Mutations in a nanobody designed against bacterial NIF3

The nanobody covered a mostly helical surface of the bacterial NGG1p interacting factor NIF3, where alanines and a valine formed a nonpolar patch among charged and polar side chains. All structures and binding outcomes described here were computed, and none came from an experiment.

Target sequence: MSRVKVVTFVPIESADKVRRALGVAGAGKIGEYSFCSYSVVGKGRFVPGANASPHIGEPGKSEVVEEERIEVVCEREDAKNVIAAMKETHPYEEVAFDIYPLFDEEDL

Starting nanobody, the first working design: EVQLVESGGGLVQTGDSLRLSCAASGSTLSNTLAAWFRQAPGKQRELVARVYIDGRINYADFAKVRFTISRDTAKQTVYLQMSSLRPEDTAVYYCAVIRKRDLYWGQGTQVTVSS

The two are predicted to dock like this:
Amino acid sequence: MSRVKVVTFVPIESADKVRRALGVAGAGKIGEYSFCSYSVVGKGRFVPGANASPHIGEPGKSEVVEEERIEVVCEREDAKNVIAAMKETHPYEEVAFDIYPLFDEEDL
Amino acid sequence: EVQLVESGGGLVQTGDSLRLSCAASGSTLSNTLAAWFRQAPGKQRELVARVYIDGRINYADFAKVRFTISRDTAKQTVYLQMSSLRPEDTAVYYCAVIRKRDLYWGQGTQVTVSS
């Protein structure tokens, strides 16, 4: 298995910056296409803990934030570095992201 | 604020070599991703090479043999050594750095390779 899908959730205002950083770091290469990604706008919901230093909202209060769910594919061997680059541009101190392993069609 | 200034471009002939430099302000290049991209007329910007925070390097296929990326953190400069230049290497070359909560691009330097 040589690829993963990286998913992150970004306030709308920062989405383009994070998306570009993912591409510069090498995510989103599909054949001869580069900077490939998919995203959807949705609602992020959370309650910051009493000791949190939130980018948006106040500790203890329910928050709803308009976010992009950005997903990109990258080579597994690059993923650690791609995630590091993504975190560097992400506005949240505690970055929400997921890493999904992918099957290659040839291995099915 | 991060500033990136590229230099070293120009008009050269097929077979020549050029070294591009990207000077970064402050300690921008420490523990960061740096890359070179290029954009030829009528084409989209494409990767030439990148160096990751851990020192791993990726090259585009066209660059693997003829180009070398390097980073000098003491001088805060990223280099692209280009050799055996061909007319298809004609493009604006851009430096990119991911640092301090943003992605930064230089203004670009023109490389023109004549036959």

Residues were numbered sequentially along each chain, not by an antibody scheme, and all mutations were in the binder.

Round 1 changed Leu33 to Glu, Asp102 to Phe and Leu103 to Arg. In CDR1, Leu33 had touched target Ala25; in CDR3, Asp102 had met target Lys17, and Leu103 target Arg20 and Val24. The mutant was expected to bind far less avidly than the working design. It could not be placed reliably, perhaps because two charges had replaced leucines on nonpolar surface.

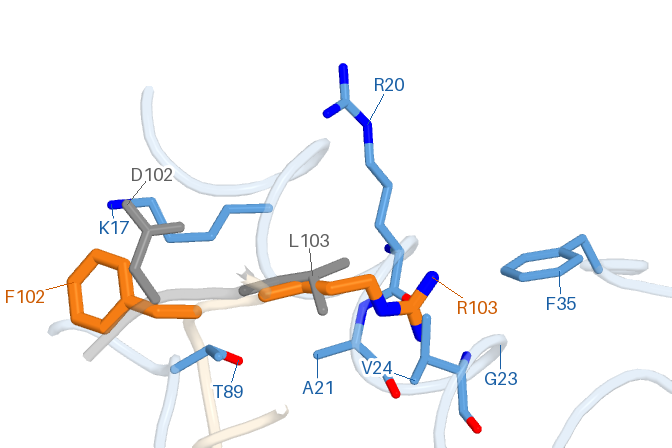
Leu103 to Arg and Asp102 to Phe on the earlier pose near target Lys17, Arg20 and Val24, with old side chains gray, new ones orange and target residues blue. The close-ups each come from a single predicted structure, whose polar contacts are dashed; the text follows the consensus of the predictions, so the two can differ.

Round 2 combined Asp54 to Glu, Ile98 to Arg and Leu103 to Arg. Asp54 in CDR2 had hydrogen-bonded to target Asn81, while Ile98 in CDR3 had rested on target Ala21, Val24, Ala85 and Glu88, sharing Val24 with Leu103. The modelled variant looked like a much worse binder. No dependable pose emerged, and burying arginine in the nonpolar patch was a plausible cause.

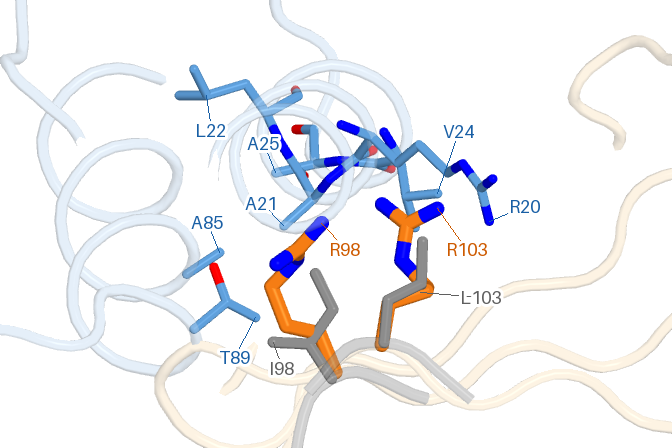
Ile98 to Arg and Leu103 to Arg on the earlier pose, near target Ala21, Val24 and Ala85.

Round 3 changed Ala96 to Gly at a CDR3 position that had grazed target Val24. Predicted affinity stayed about level, and the mutation was not kept. Glycine made no lasting contact, and binder Arg101 lost its backbone bond to target Glu88. The alanine methyl group apparently contributed little.

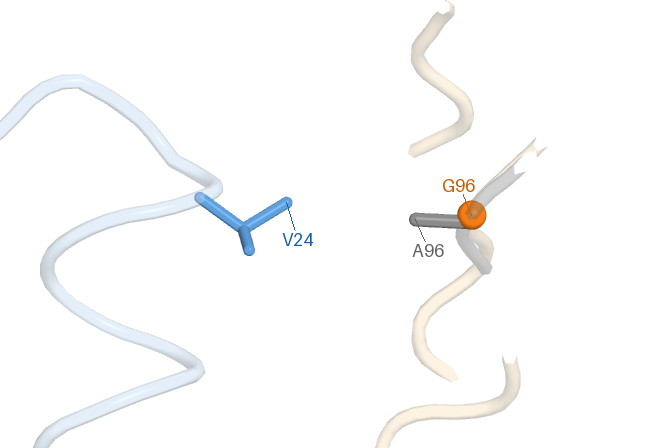
Ala96 to Gly beside target Val24.

Round 4 changed Leu103 to Pro, replacing the side chain lying against target Arg20 and Val24. The mutation seemed to diminish computed affinity. Proline touched target Arg20 and Ala21 but not Val24, and binder Asp102 gained a salt bridge to Arg20. Covering the valine probably mattered more than the added charge pair.

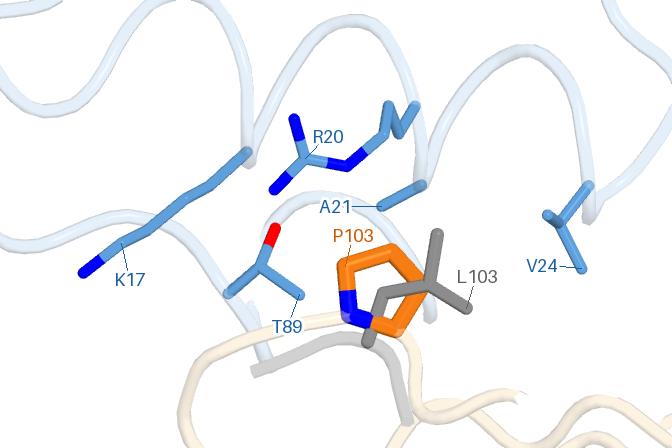
Leu103 to Pro with target Arg20, Ala21 and Val24.

Round 5 paired Thr28 to Asn with Arg101 to Lys. Thr28 in CDR1 had made no steady contact, whereas Arg101 in CDR3 had bonded backbone to backbone with target Glu88. Carrying both, the binder formed a stronger predicted interaction and became the working design. Asn28 remained unengaged, while Lys101 hydrogen-bonded through its backbone to target Lys17 and also bonded to the backbone of target His90. These contacts might explain the gain, but neither mutation was tested alone.

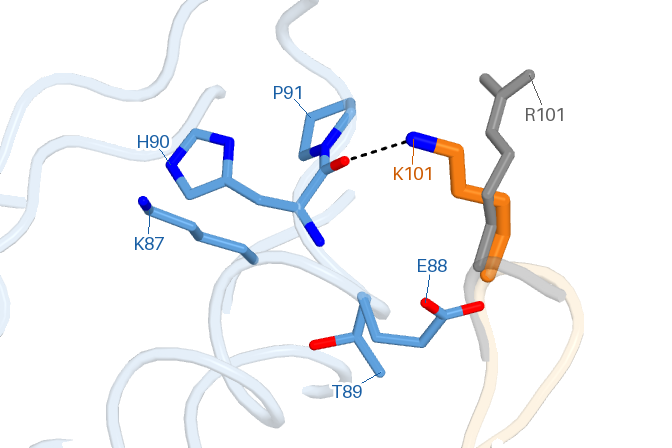
Arg101 to Lys near target Glu88 and His90.

Round 6 changed Arg50 to Met, Tyr52 to Ser and Arg56 to Gln. These CDR2 residues had hydrogen-bonded to the target backbone at Val24, Ala25 and Glu77, respectively, and Arg56 had formed a salt bridge with target Asp78. The resulting complex was predicted to be far less stable. Its arrangement was uncertain, possibly because the shorter side chains could not supply those bonds.

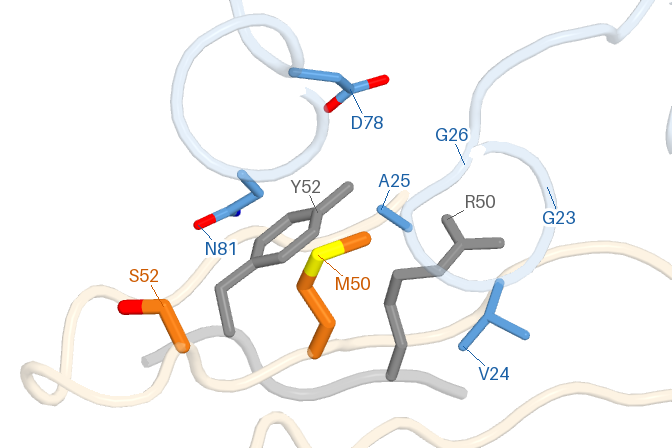
Arg50 to Met and Tyr52 to Ser near target Val24, Ala25 and Asn81.

Round 7 introduced Thr32 to Ile, Leu33 to Val and Arg56 to His. Thr32 in CDR1 had lacked a steady partner, Leu33 had touched target Val24 and Ala25, and Arg56 had engaged target Glu77 and Asp78. The mutant was expected to bind more avidly and was carried forward. Ile32 lay against target Ala84, Ala85 and Glu88, Val33 retained Ala25, and His56 only brushed Asp78. Binder Lys101 gained a backbone bond to target Glu88 and lost its bond to His90. New nonpolar packing may have outweighed the lost salt bridge, although the three effects were not separated.

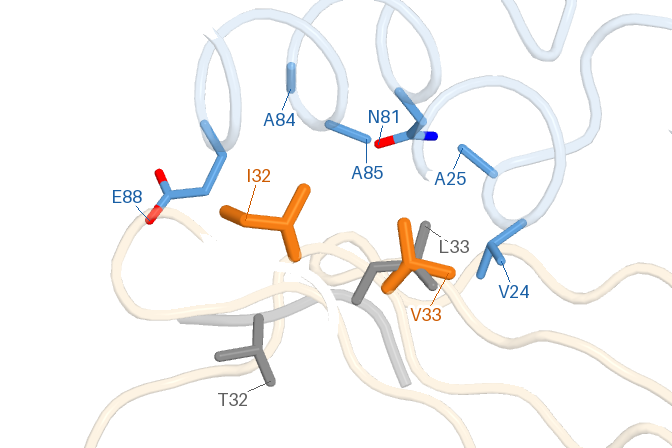
Thr32 to Ile and Leu33 to Val with target Ala25, Ala84, Ala85 and Glu88.

Round 8 changed Asn58 to Phe, where CDR2 had lightly touched target Asp78. In the prediction, this variant looked like a far worse binder. It found no convincing pose, suggesting that a bulky nonpolar ring was poorly suited beside the carboxylate.

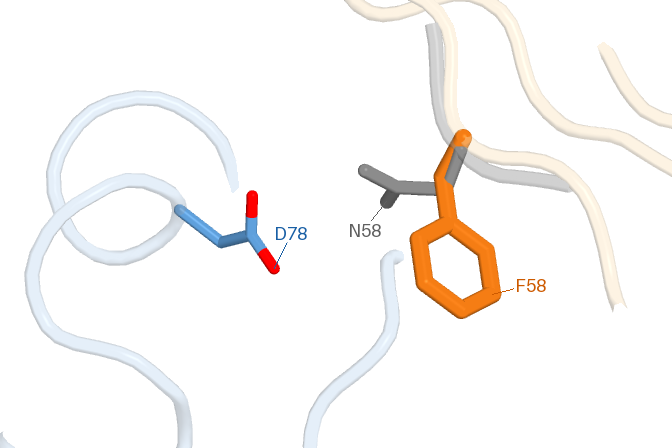
Asn58 to Phe on the earlier pose, beside target Asp78.

Round 9 combined Ile53 to Ala with Asn58 to Gln, at CDR2 positions that had grazed target Asn81 and Asp78, respectively. Predicted affinity went down. Gln58 hydrogen-bonded to Asp78, but Ala53 made no steady contact, Asp54 lost its bond to target Asn81, and Ile98 left target Ala85. The new bond apparently did not repay those losses.

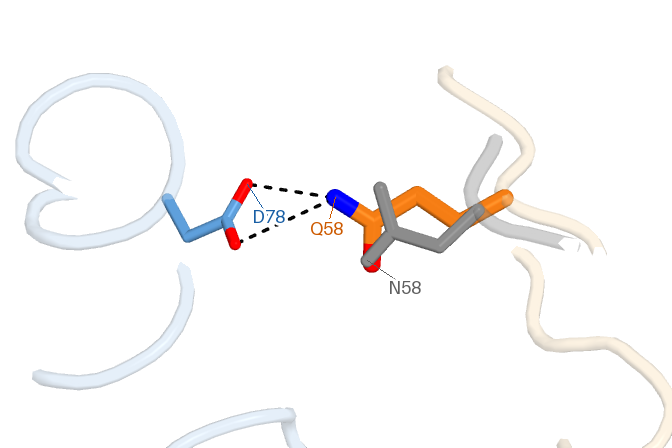
Asn58 to Gln beside target Asp78.

Round 10 changed Ile57 to Thr at a CDR2 position without a regular target partner. The mutation seemed to leave computed affinity intact and was not adopted. Threonine was likewise unengaged, which probably explained the tolerance.

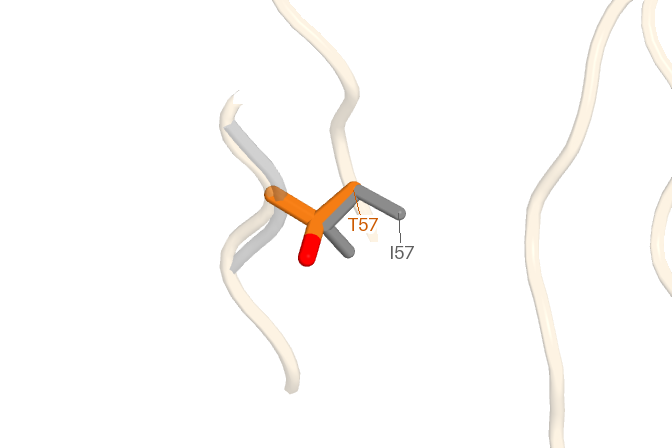
Ile57 to Thr, with no target residue close enough to draw.

Round 11 paired Asn58 to Thr with Leu103 to Gly. The asparagine had brushed target Asp78, and the leucine had covered target Arg20 and Val24. With these mutations, the binder formed a far weaker predicted interaction. No trustworthy pose was obtained. Losing the leucine's packing was a likely contributor, though Thr58 could also have hurt.

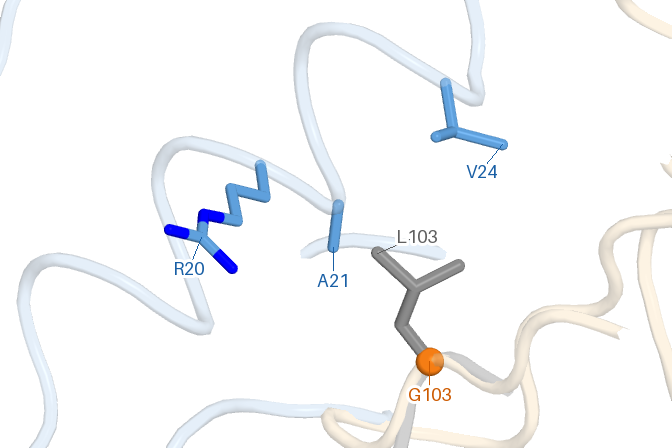
Leu103 to Gly on the earlier pose, near target Arg20, Ala21 and Val24.

Round 12 changed Lys100 to Asp in CDR3, where the lysine's backbone had hydrogen-bonded to target Glu88. Following this mutation, the modelled complex was more stable, and the variant became the working design. Asp100 made the same bond, so the contacts did not explain the gain.

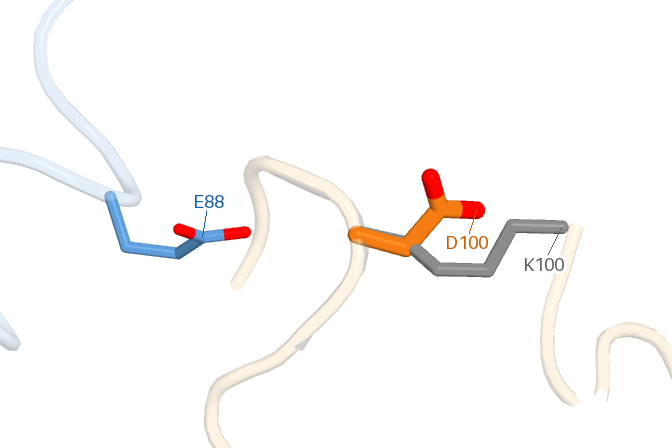
Lys100 to Asp beside target Glu88.

Round 13 introduced Val33 to Leu, Ile98 to Met and Lys101 to Asn. Val33 had touched target Ala25, Ile98 had spanned the nonpolar patch, and the Lys101 backbone had bonded to target Glu88. The mutant was expected to bind much less avidly, and its position was unresolved. Since earlier designs had accommodated Leu33, suspicion fell more on the other two mutations, including the exchange of a branched side chain for flexible methionine.

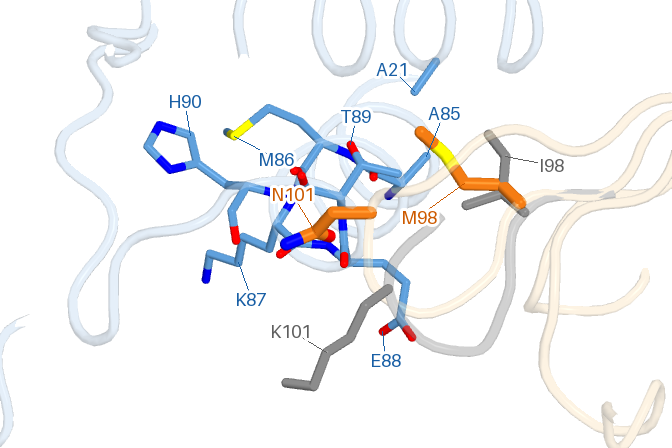
Ile98 to Met and Lys101 to Asn on the earlier pose, near target Ala21, Ala85 and Glu88.

Round 14 changed Tyr52 to Trp. The tyrosine had hydrogen-bonded to the backbone of target Ala25 and rested against Ala25, Asp78 and Asn81. The modelled variant looked like a much poorer binder. Tryptophan touched target Ala25, Asn81 and Ala85 but lacked the hydrogen bond. Binder Ile32, Val33 and Asp54 also lost their respective contacts with target Ala85, Ala25 and Asn81, suggesting that the larger ring displaced its neighbours.

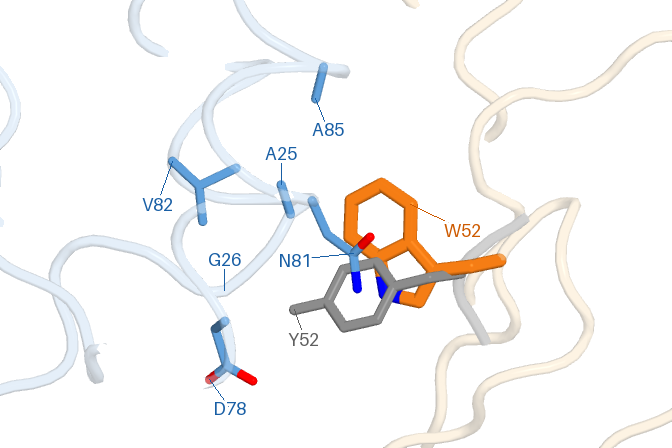
Tyr52 to Trp among target Ala25, Asn81 and Ala85.

Round 15 changed Tyr52 to Asp, removing the same ring from target Ala25, Asp78 and Asn81. Predicted affinity fell sharply, and the binder could not be positioned with confidence. Aspartate probably lacked the tyrosine's reach and may have been repelled by target Asp78.

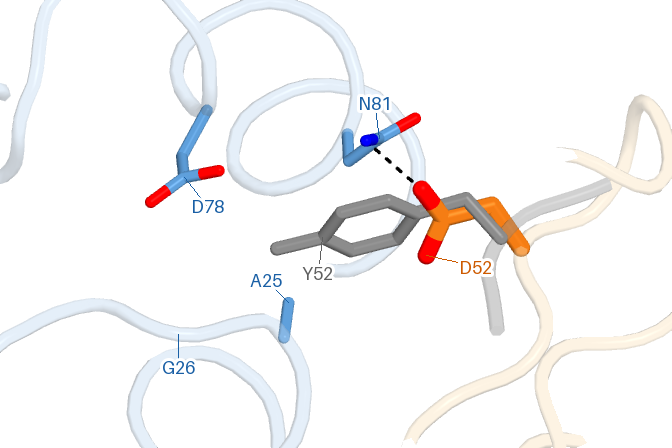
Tyr52 to Asp near target Ala25, Asp78 and Asn81.

Round 16 combined Lys101 to Tyr, Asp102 to Trp and Leu103 to Thr. Lys101 had bonded to target Glu88, Asp102 had skimmed target Lys17, Glu88 and Thr89, and Leu103 had covered target Arg20 and Val24. Together the mutations seemed to diminish computed affinity greatly. No reliable pose remained, perhaps because two large rings crowded the loop while threonine offered less nonpolar surface.

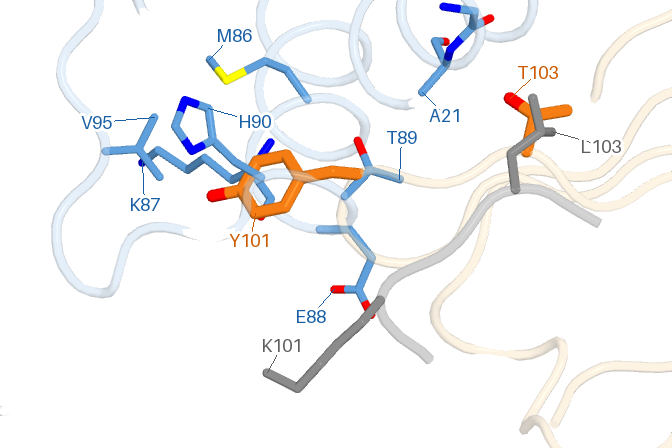
Lys101 to Tyr and Leu103 to Thr on the earlier pose, near target Arg20, Glu88 and His90.

Round 17 changed Tyr52 to Gln, Asp102 to Glu and Leu103 to Ser, at positions whose target partners had included Ala25, Lys17 and Val24, respectively. Carrying these, the binder formed a much weaker predicted interaction. Gln52 kept the bond to the target Ala25 backbone but packed only against Asn81, Glu102 formed a salt bridge with target Lys17, and Ser103 merely grazed target Arg20 and Ala21. Binder Trp105 gained contact with target Phe35, but Ile32 lost target Ala84 and Ala85, and Phe37 lost target Val24. Polar bonds apparently could not replace the nonpolar packing.

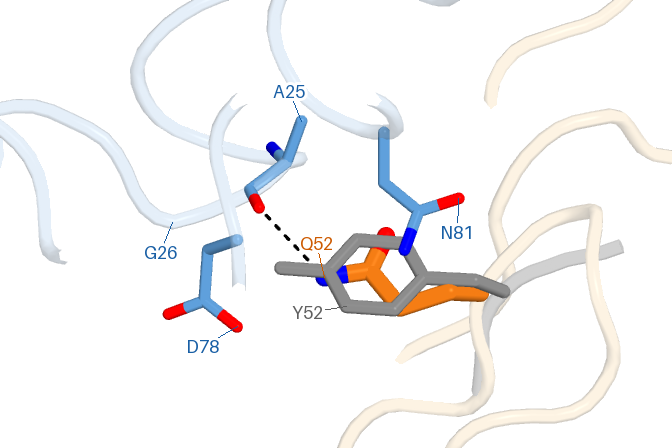
Tyr52 to Gln near target Ala25, Asp78 and Asn81.

The best design was the one from round 12, predicted to bind far better than the start and modelled with a confident interface. It carried Thr28 to Asn, Thr32 to Ile, Leu33 to Val, Arg56 to His, Lys100 to Asp and Arg101 to Lys.

Final sequence: EVQLVESGGGLVQTGDSLRLSCAASGSNLSNIVAAWFRQAPGKQRELVARVYIDGHINYADFAKVRFTISRDTAKQTVYLQMSSLRPEDTAVYYCAVIRDKDLYWGQGTQVTVSS

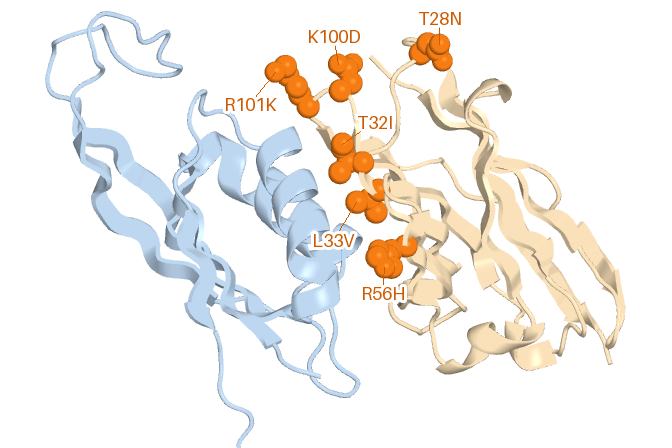
The final complex, with the target pale blue, the binder pale orange and side chains that differ from the start as orange spheres.

Overall, the predictions favored nonpolar cover over target Ala21, Val24, Ala25, Ala84 and Ala85. The binder supplied it with branched aliphatic side chains at Ile32, Val33, Ile98 and Leu103, supported by the framework aromatics Phe37 and Trp105. Hydrogen bonds accompanied this packing, from binder Arg50 and Tyr52 to the target backbone, from Asp54 to target Asn81, and from the backbone at positions 100 and 101 to target Glu88. Tyrosine, offering both a ring and a hydroxyl, was preferred at position 52, and aspartate was preferred to lysine at 100. The predictions disfavored phenylalanine at 58, proline at 103, and combinations that put charged or small polar residues on the nonpolar patch. Variants that gained a salt bridge or hydrogen bond while giving up packing on that patch also fared worse.